How does a binder grip a helical surface where a crowd of acidic side chains lies beside greasy and aromatic ones? Covering a carboxylate takes away its water, so it generally needs a new polar partner, while a nonpolar patch calls for a close fit. Both demands meet at this site on phosphoribosyl-ATP pyrophosphatase from Pyrodictiaceae, and the binder facing them is a nanobody (VHH).

Target sequence: MSTTLGFLDHLYKVVLDRIKNPRPGSYTATIAKQGLPFAVKKVLEESGELGIELLVGSRQRVVEEAADLLYHLLVALALKGVDVKDVAKELVKRHESRTR

Starting nanobody: EVQLVESGGGLVQPGGSLTLSCAASGFTFSSVSMAWYRQAPGKKRELVAGIDTEGDTGYMDSVKGRFTISRDNAKNSVYLQMNSLRAEDTAVYYCATKVPGPFATERVWGQGTLVTVSS

The predicted pose of the binder on its target:
């Protein structure tokens, strides 16, 4: 299993599957049942927590909060119907628009 | 049942000291990071100090050098030693952790203990 950012594409597909095929006890399905406004609330909360840990926390705490943020971001994107690959395409477009 | 119970708050003069304690139960204490937050009236709750599973610590700037967080995994307890207390340290102090879930962690709070620094 990949331990790189390529894993985020895989995780996005898992998130999509859990939204479409909810299973008892699935946290992703629980968020999806509450809907996009709740998912947005979680993204904002985890973003704030990461910011605090970046300023005052340990390396381990930063990694844990960054993972929480990334996960909730993927759930929110999936609920809005935005593929994580389209986010990557936008970043590539911005990078490639720079001239010498 | 996951529980965090704070103690040690009280009234203290500026320049004084207090030790806050937090007893934890209902989860594997040694496997999670622990933190102290505080909330003054009309203010947002803010991280004061944290300690991870490796013992590495972090502090907000205004308390560095004055406060020390520590943990005792044998007693399932986390502590906050507060020295050189100032009026702006007046707040309700909360013990907090995040316990593992399937893909993310979940925040757990204690009920809080009041620290009042007044001349």
């Amino acid at each position: 299993m990949s331990t790189t950012l390529g894993f985020l594409d895989h995780l996005y597909k898992v998130v999509l599957d859990r939204i479409k095929n909810p299973r008892p006890g699935s946290y992703t399905a629980t968020i999806a049942k509450q809907g996009l406004p709740f998912a947005v609330k979680k993204v904002l909360e985890e973003s704030g927590e990461l910011g605090i840990e970046l300023l005052v926390g340990s390396r381990q705490r930063v990694v844990e909060e960054a993972a929480d943020l990334l996960y909730h971001l993927l759930v929110a994107l999936a609920l809005k119907g935005v593929d994580v690959k389209d986010v990557a395409k936008e970043l590539v477009k911005r990078h490639e628009s720079r001239t010498r | 049942e996951v529980q965090l119970v704070e103690s040690g708050g009280g009234l203290v003069q500026p320049g004084g000291s207090l030790t806050l304690s937090c007893a934890a139960s209902g989860f594997t204490f040694s496997s999670v990071s622990m933190a102290w937050y505080r909330q003054a009236p009309g203010k947002k709750r803010e991280l004061v100090a944290g300690i991870d599973t490796e013992g590495d610590t972090g502090y907000m700037d205004s308390v560095k050098g004055r406060f020390t967080i520590s943990r005792d995994n044998a007693k399932n307890s986390v502590y906050l030693q507060m020295n050189s207390l100032r009026a702006e340290d007046t707040a309700v102090y909360y013990c907090a952790t995040k316990v593992p879930g399937p893909f993310a962690t979940e925040r757990v709070w204690g009920q809080g203990t009041l620290v009042t620094v007044s001349s």

Every structure and every outcome here is a computed prediction, with no measurement behind it. Residues are numbered sequentially along each chain, not by an antibody scheme. Each variant is built on, and compared with, the parent sequence, meaning the best design so far. Mutations are always in the binder.

## Variant 1: S33K

Q: The starting nanobody has no reliable placement on the target, so S33 in CDR1 has no known partner. What does S33K do?

A: It ranks worse and is dropped. The placement is still uncertain, leaving no contacts to explain why.

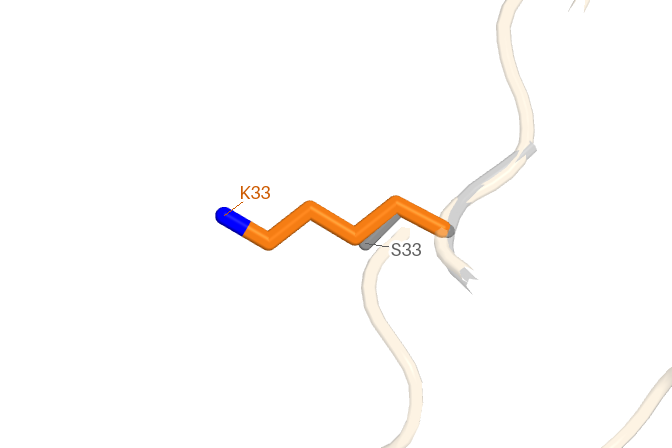
S33K, with the old binder laid onto the new pose and no target residue near enough to draw; close-ups show old side chains in gray, new ones in orange and target residues in blue. Dashes in these pictures mark polar contacts in a single prediction; some don't hold up in repeat predictions, and the text doesn't count them.

## Variant 2: P102Y

Q: P102 in CDR3 likewise has no assignable contacts. How does P102Y fare?

A: It ranks better and becomes the parent sequence. The nanobody now has a credible pose, in which Y102 only grazes target R18. Relief from proline's backbone constraint may matter more than the new ring.

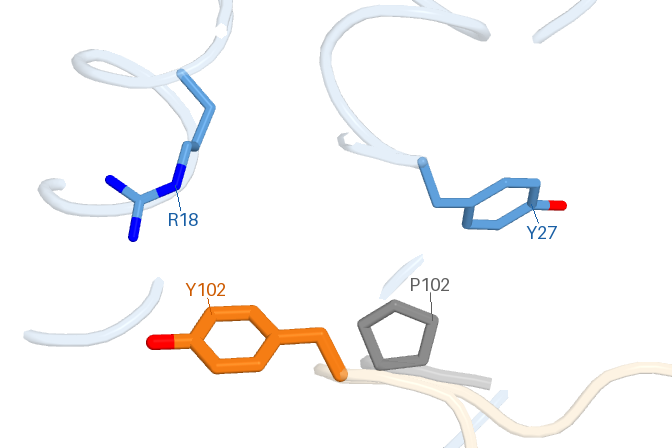
P102Y, with target R18 and Y27.

## Variant 3: D52N

Q: D52 in CDR2 hydrogen-bonds to target S58 and rests against Q60. What follows from D52N, which keeps the shape and removes the charge?

A: The variant ranks far worse, and no dependable pose remains. The hydrogen bond to S58 may need a carboxylate, a stronger acceptor than an amide. D52 stays.

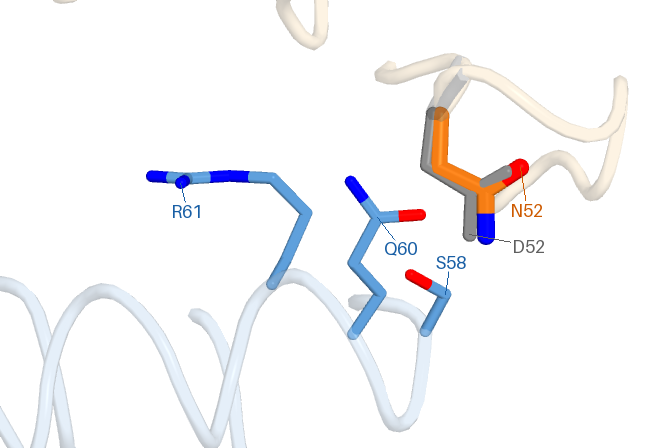
D52N laid onto the parent's pose, with target S58, Q60 and R61.

## Variant 4: G58M/T105K

Q: G58 in CDR2 brushes target V56, while T105 in CDR3 hydrogen-bonds to target D68 through both backbone and side chain. What happens with G58M/T105K?

A: The pair ranks far worse and is set aside. The binder cannot be placed with confidence. Added bulk at 58, loss of the hydroxyl at 105, or both could be responsible.

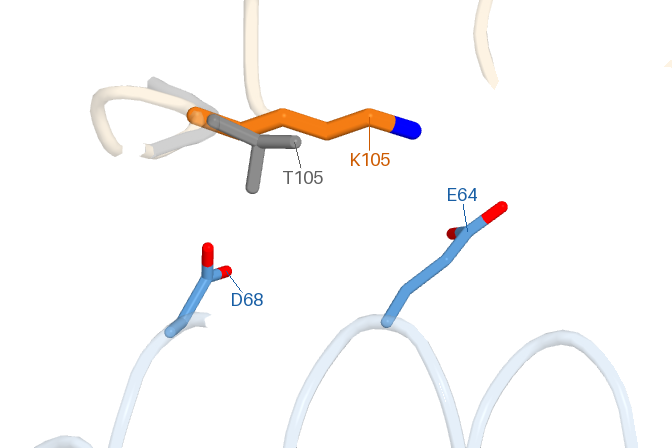
T105K, with target E64 and D68.

## Variant 5: F103Y/A104Y

Q: In CDR3, F103 lies against target L11, V14 and Y71, and A104 against target Y27 and Y71. How does F103Y/A104Y compare?

A: It ranks better, and both mutations carry forward. Y103 keeps the old partners and also reaches target F7, while Y104 meets the same tyrosines as alanine did. Fuller coverage of this nonpolar patch may help, though neither mutation can take the credit alone.

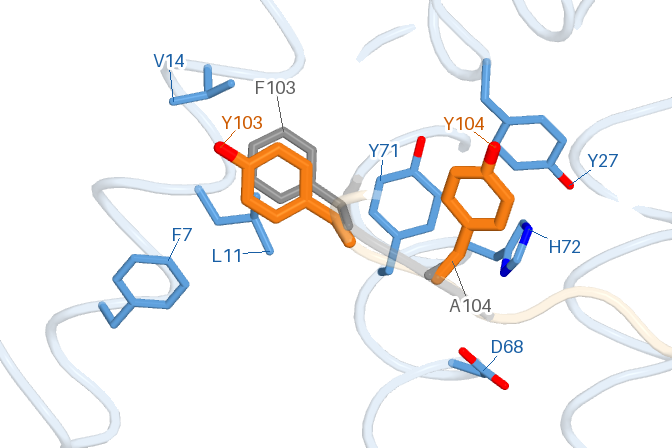
F103Y/A104Y, with target F7, L11, V14, Y27, D68, Y71 and H72.

## Variant 6: Y103F/Y104G

Q: Binder Y103 and Y104 now cover target F7, L11, V14, Y27 and Y71. What does Y103F/Y104G do?

A: It ranks far worse, with no trustworthy pose, so both tyrosines stay. Variant 2 has a pose and differs only by alanine at 104, which suggests that glycine there offers too little packing or too much flexibility.

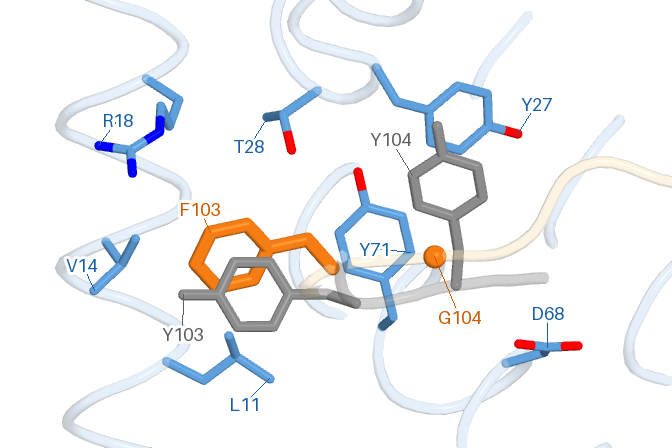
Y103F/Y104G, with target L11, V14, R18, Y27, T28, D68 and Y71.

## Variant 7: K98D

Q: K98 in CDR3 forms salt bridges with target E46, E49, E65 and D68, and leans on E65. Where does K98D rank?

A: It ranks worse, and lysine is kept. D98 pairs with target R61, and binder R107 gains a bridge to E65, but the new carboxylate sits near target E65 and D68. The new pairings probably cannot repay the loss of a positive charge within this acidic cluster.

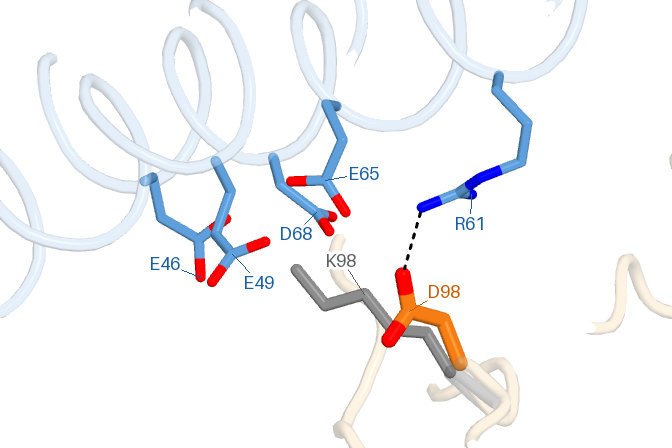
K98D, with target E46, E49, R61, E65 and D68.

## Variant 8: D52L/T105V

Q: Binder D52 hydrogen-bonds to target S58, and binder T105 to target D68. What comes of the similarly shaped, nonpolar replacements D52L/T105V?

A: This variant ranks far worse and is discarded. Its position on the target is unresolved. Neither new side chain can hydrogen-bond, a plausible cause, although their separate costs are unknown.

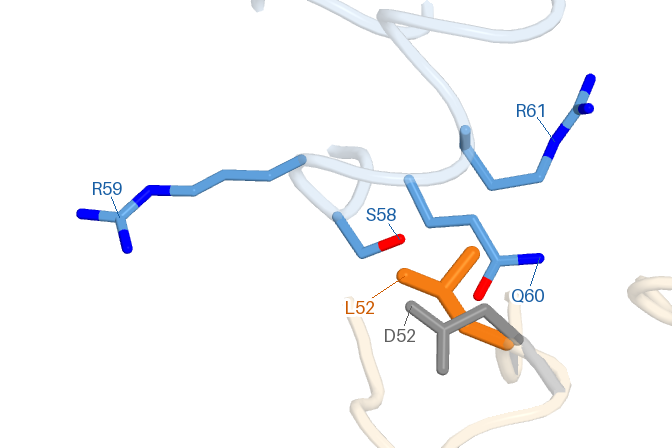
D52L laid onto the parent's pose, with target S58, R59, Q60 and R61.

## Variant 9: G58D

Q: Binder G58 makes only glancing contact with target V56. What is the effect of G58D?

A: The design ranks far worse and loses its defined pose, so glycine remains. No contacts are available to explain this, but the position may have little room for a side chain or depend on glycine's backbone freedom.

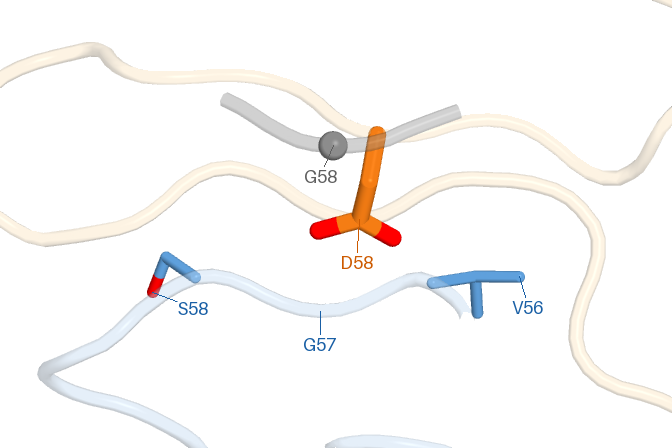
G58D, with target V56, G57 and S58.

## Variant 10: G58R/Y104F

Q: Binder G58 skims target V56, and binder Y104 rests on target Y27 and Y71. How does G58R/Y104F fare?

A: It ranks far worse, and the parent sequence stands. No convincing pose emerges. The G58D result casts suspicion on position 58, but the missing hydroxyl at 104 cannot be ruled out.

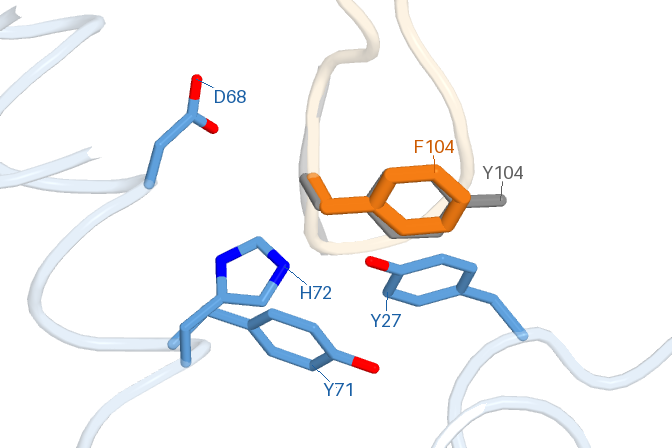
Y104F, with target Y27, D68, Y71 and H72.

## Variant 11: R107E

Q: R107 in CDR3 has mixed surroundings: a salt bridge to target E49, and the like charge of target R61 nearby. Which way does R107E tip the balance?

A: The reversal ranks worse and is not kept. E107 loses the bridge and puts a negative charge near E49. That glutamate appears to matter more here than R61 does.

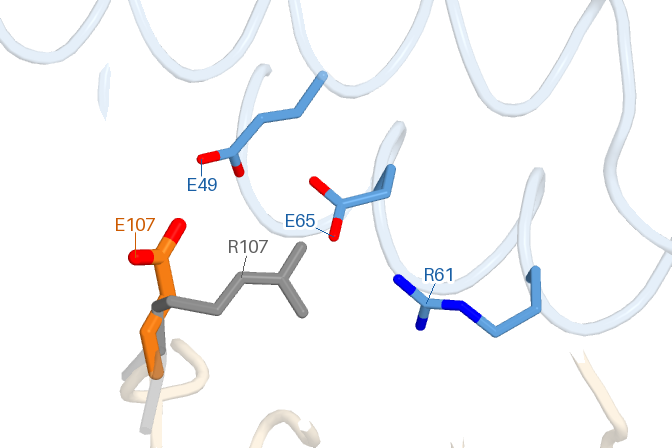
R107E, with target E49, R61 and E65.

## Variant 12: Y102G/Y104A

Q: Binder Y102 now has no consistent partner, while Y104 lies against target Y27 and Y71. What happens when Y102G/Y104A removes both rings?

A: The result ranks better and is the new parent sequence. A104 still meets Y27 and Y71, G102 has no lasting contact, and binder T53 stops packing against target Q60. These contacts do not explain the gain, but neither ring seems necessary.

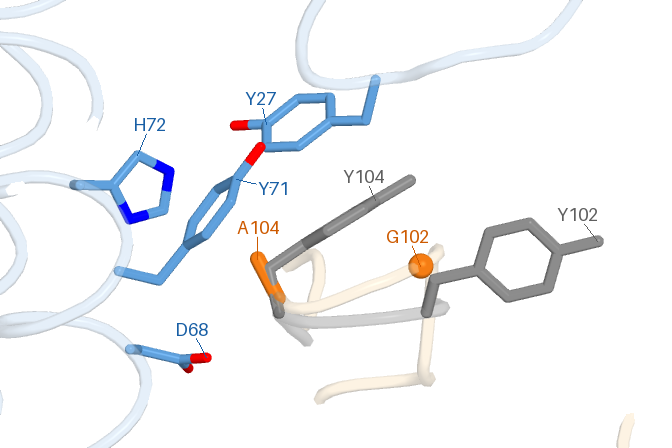
Y102G/Y104A, with target Y27, D68, Y71 and H72.

## Variant 13: T53P/Y103F

Q: T53 in CDR2 hydrogen-bonds to target Q60, and binder Y103 sits on target L11, V14 and Y71. What does T53P/Y103F do?

A: It ranks far worse and is dropped, with no reliable pose to inspect. Proline may distort CDR2 and forfeit the bond to Q60, and losing the hydroxyl at 103 may also contribute.

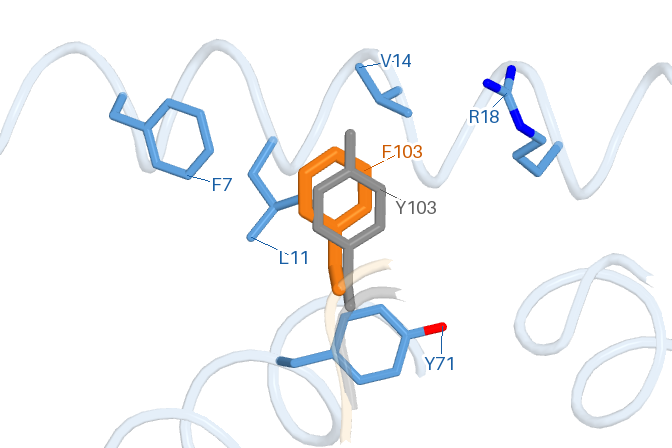
Y103F, with target F7, L11, V14, R18 and Y71.

## Variant 14: D56S/G58R

Q: In CDR2, D56 lightly touches target S58, and G58 is just within reach of target V56. How does D56S/G58R compare?

A: It ranks worse, so neither mutation is adopted. S56 keeps the faint contact. Binder R58 lies along target E53, V56 and G57 and forms a salt bridge with E53, but comes near the positive R61. Binder D52 gains packing against R61, while framework L47 loses target V56. Repulsion and lost framework contact may outweigh the additions.

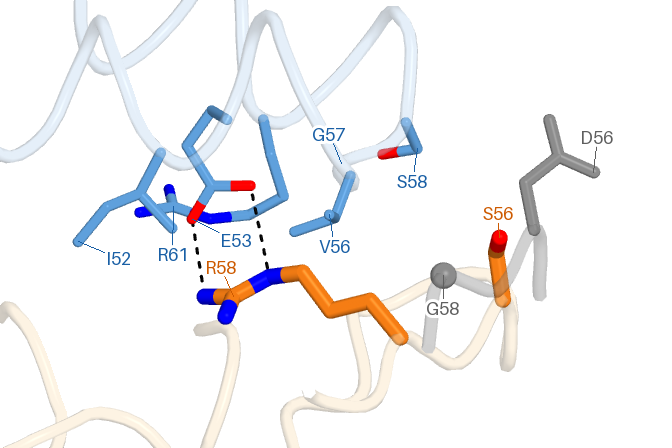
D56S/G58R, with target I52, E53, V56, G57, S58 and R61.

## Variant 15: G58M/Y59L

Q: G58 and its CDR2 neighbor Y59 both just graze target V56. What follows from offering that valine aliphatic partners with G58M/Y59L?

A: The pair ranks far worse and is rejected. M58 does pack against V56, but L59 finds no stable partner. Binder L47 loses target I52 and V56, and K98 no longer packs against target E65. One reading is that bulk at 58 props the surfaces apart.

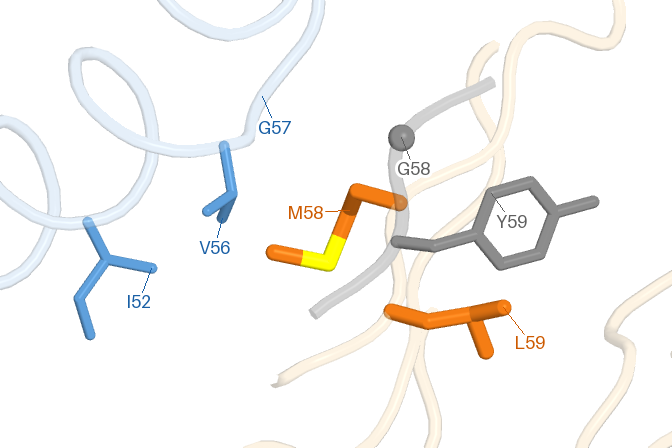
G58M/Y59L, with target I52, V56 and G57.

## Variant 16: G101I

Q: G101 in CDR3 has only marginal contact with target Y27. Where does G101I rank?

A: It ranks better and joins the parent sequence. I101 settles against Y27, and its branched hydrocarbon probably covers aromatic surface that glycine leaves exposed.

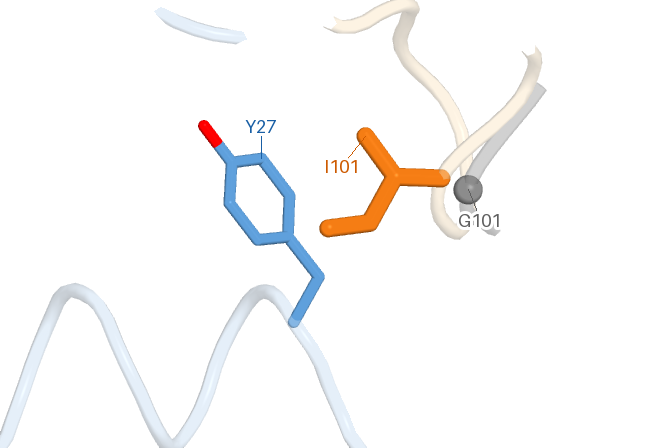
G101I, with target Y27.

## Variant 17: D52S/Y103F

Q: Binder D52 hydrogen-bonds to target S58 and leans on Q60, while binder Y103 covers target L11, V14 and Y71. What comes of D52S/Y103F?

A: The variant ranks far worse, leaving the parent sequence unchanged. S52 still leans on Q60 but hydrogen-bonds to it in place of S58, and F103 keeps tyrosine's packing partners. Losing the S58 bond is a likely cost, consistent with D52N, though Y103F may share the blame.

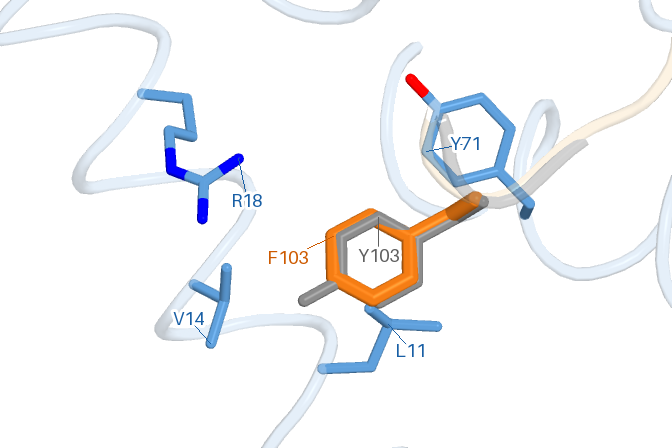
Y103F, with target L11, V14, R18 and Y71.

## Variant 18: Y59N/Y103D

Q: Binder Y59 brushes target V56, and binder Y103 packs against target L11, V14 and Y71. How does Y59N/Y103D fare?

A: It ranks far worse, and both tyrosines are retained. N59 still skims V56, while D103 touches L11 and Y71 but misses V14. Pressing a carboxylate against nonpolar surface is probably costly, although the effect of Y59N is not separated.

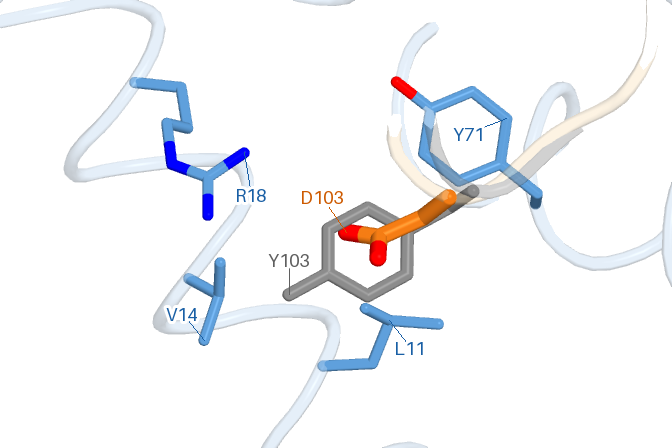
Y103D, with target L11, V14, R18 and Y71.

## Variant 19: G102T

Q: Binder G102 now makes faint contact with target Y27. What does G102T do?

A: It ranks worse, so glycine stays. T102 has no persistent partner, though binder T105 gains packing against target D68. The contacts give no clear reason; perhaps a branched residue restricts the loop's shape.

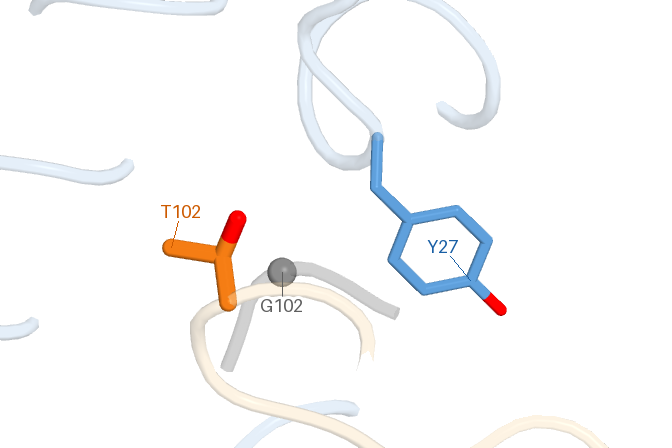
G102T, with target Y27.

## The resulting design

Variant 16 is the best overall. It differs from the start by G101I/P102G/F103Y, ranks far better, and has a confidently predicted interface.

Final sequence: EVQLVESGGGLVQPGGSLTLSCAASGFTFSSVSMAWYRQAPGKKRELVAGIDTEGDTGYMDSVKGRFTISRDNAKNSVYLQMNSLRAEDTAVYYCATKVPIGYATERVWGQGTLVTVSS

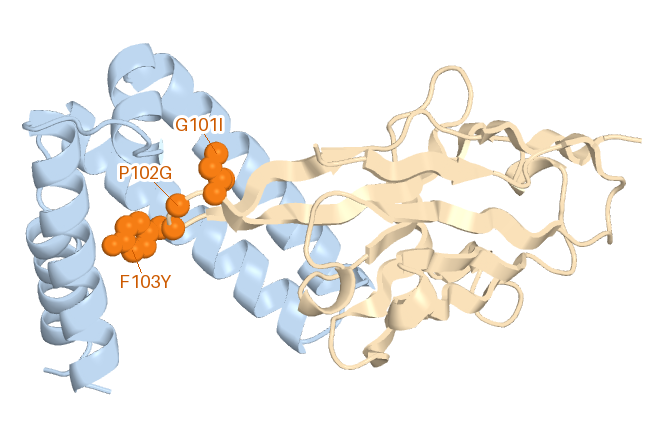
The whole final complex, with the target in pale blue, the binder in pale orange and side chains that differ from the start as orange spheres.

## What this target wants

The predictions favor positive charge facing the target's acidic cluster. Binder K98 bridges to E46, E49, E65 and D68, and binder R107 to E49; reversing either charge ranks worse. Binder T105 adds hydrogen bonds to D68, though it is never mutated alone.

On the nonpolar patch, they favor isoleucine at binder position 101 against target Y27, and tyrosine at 103 against target L11, V14 and Y71, although the preference over phenylalanine comes only from paired mutations. Alanine suffices at 104, and glycine suits 102, which seems to serve the loop's shape.

In CDR2, they favor aspartate at 52 to hydrogen-bond with target S58, supported by T53 bonding to target Q60. Binder S33 against target R61 and framework L47 against target I52 and V56 complete the modelled interface.

The changes to avoid, on these predictions, are lysine at 33, a neutral residue at 52, acids at 98, 103 or 107, proline or threonine at 102, and glycine at 104. Position 58 is best left as glycine, since every variant with a side chain there ranks worse or far worse, even when it makes new contacts.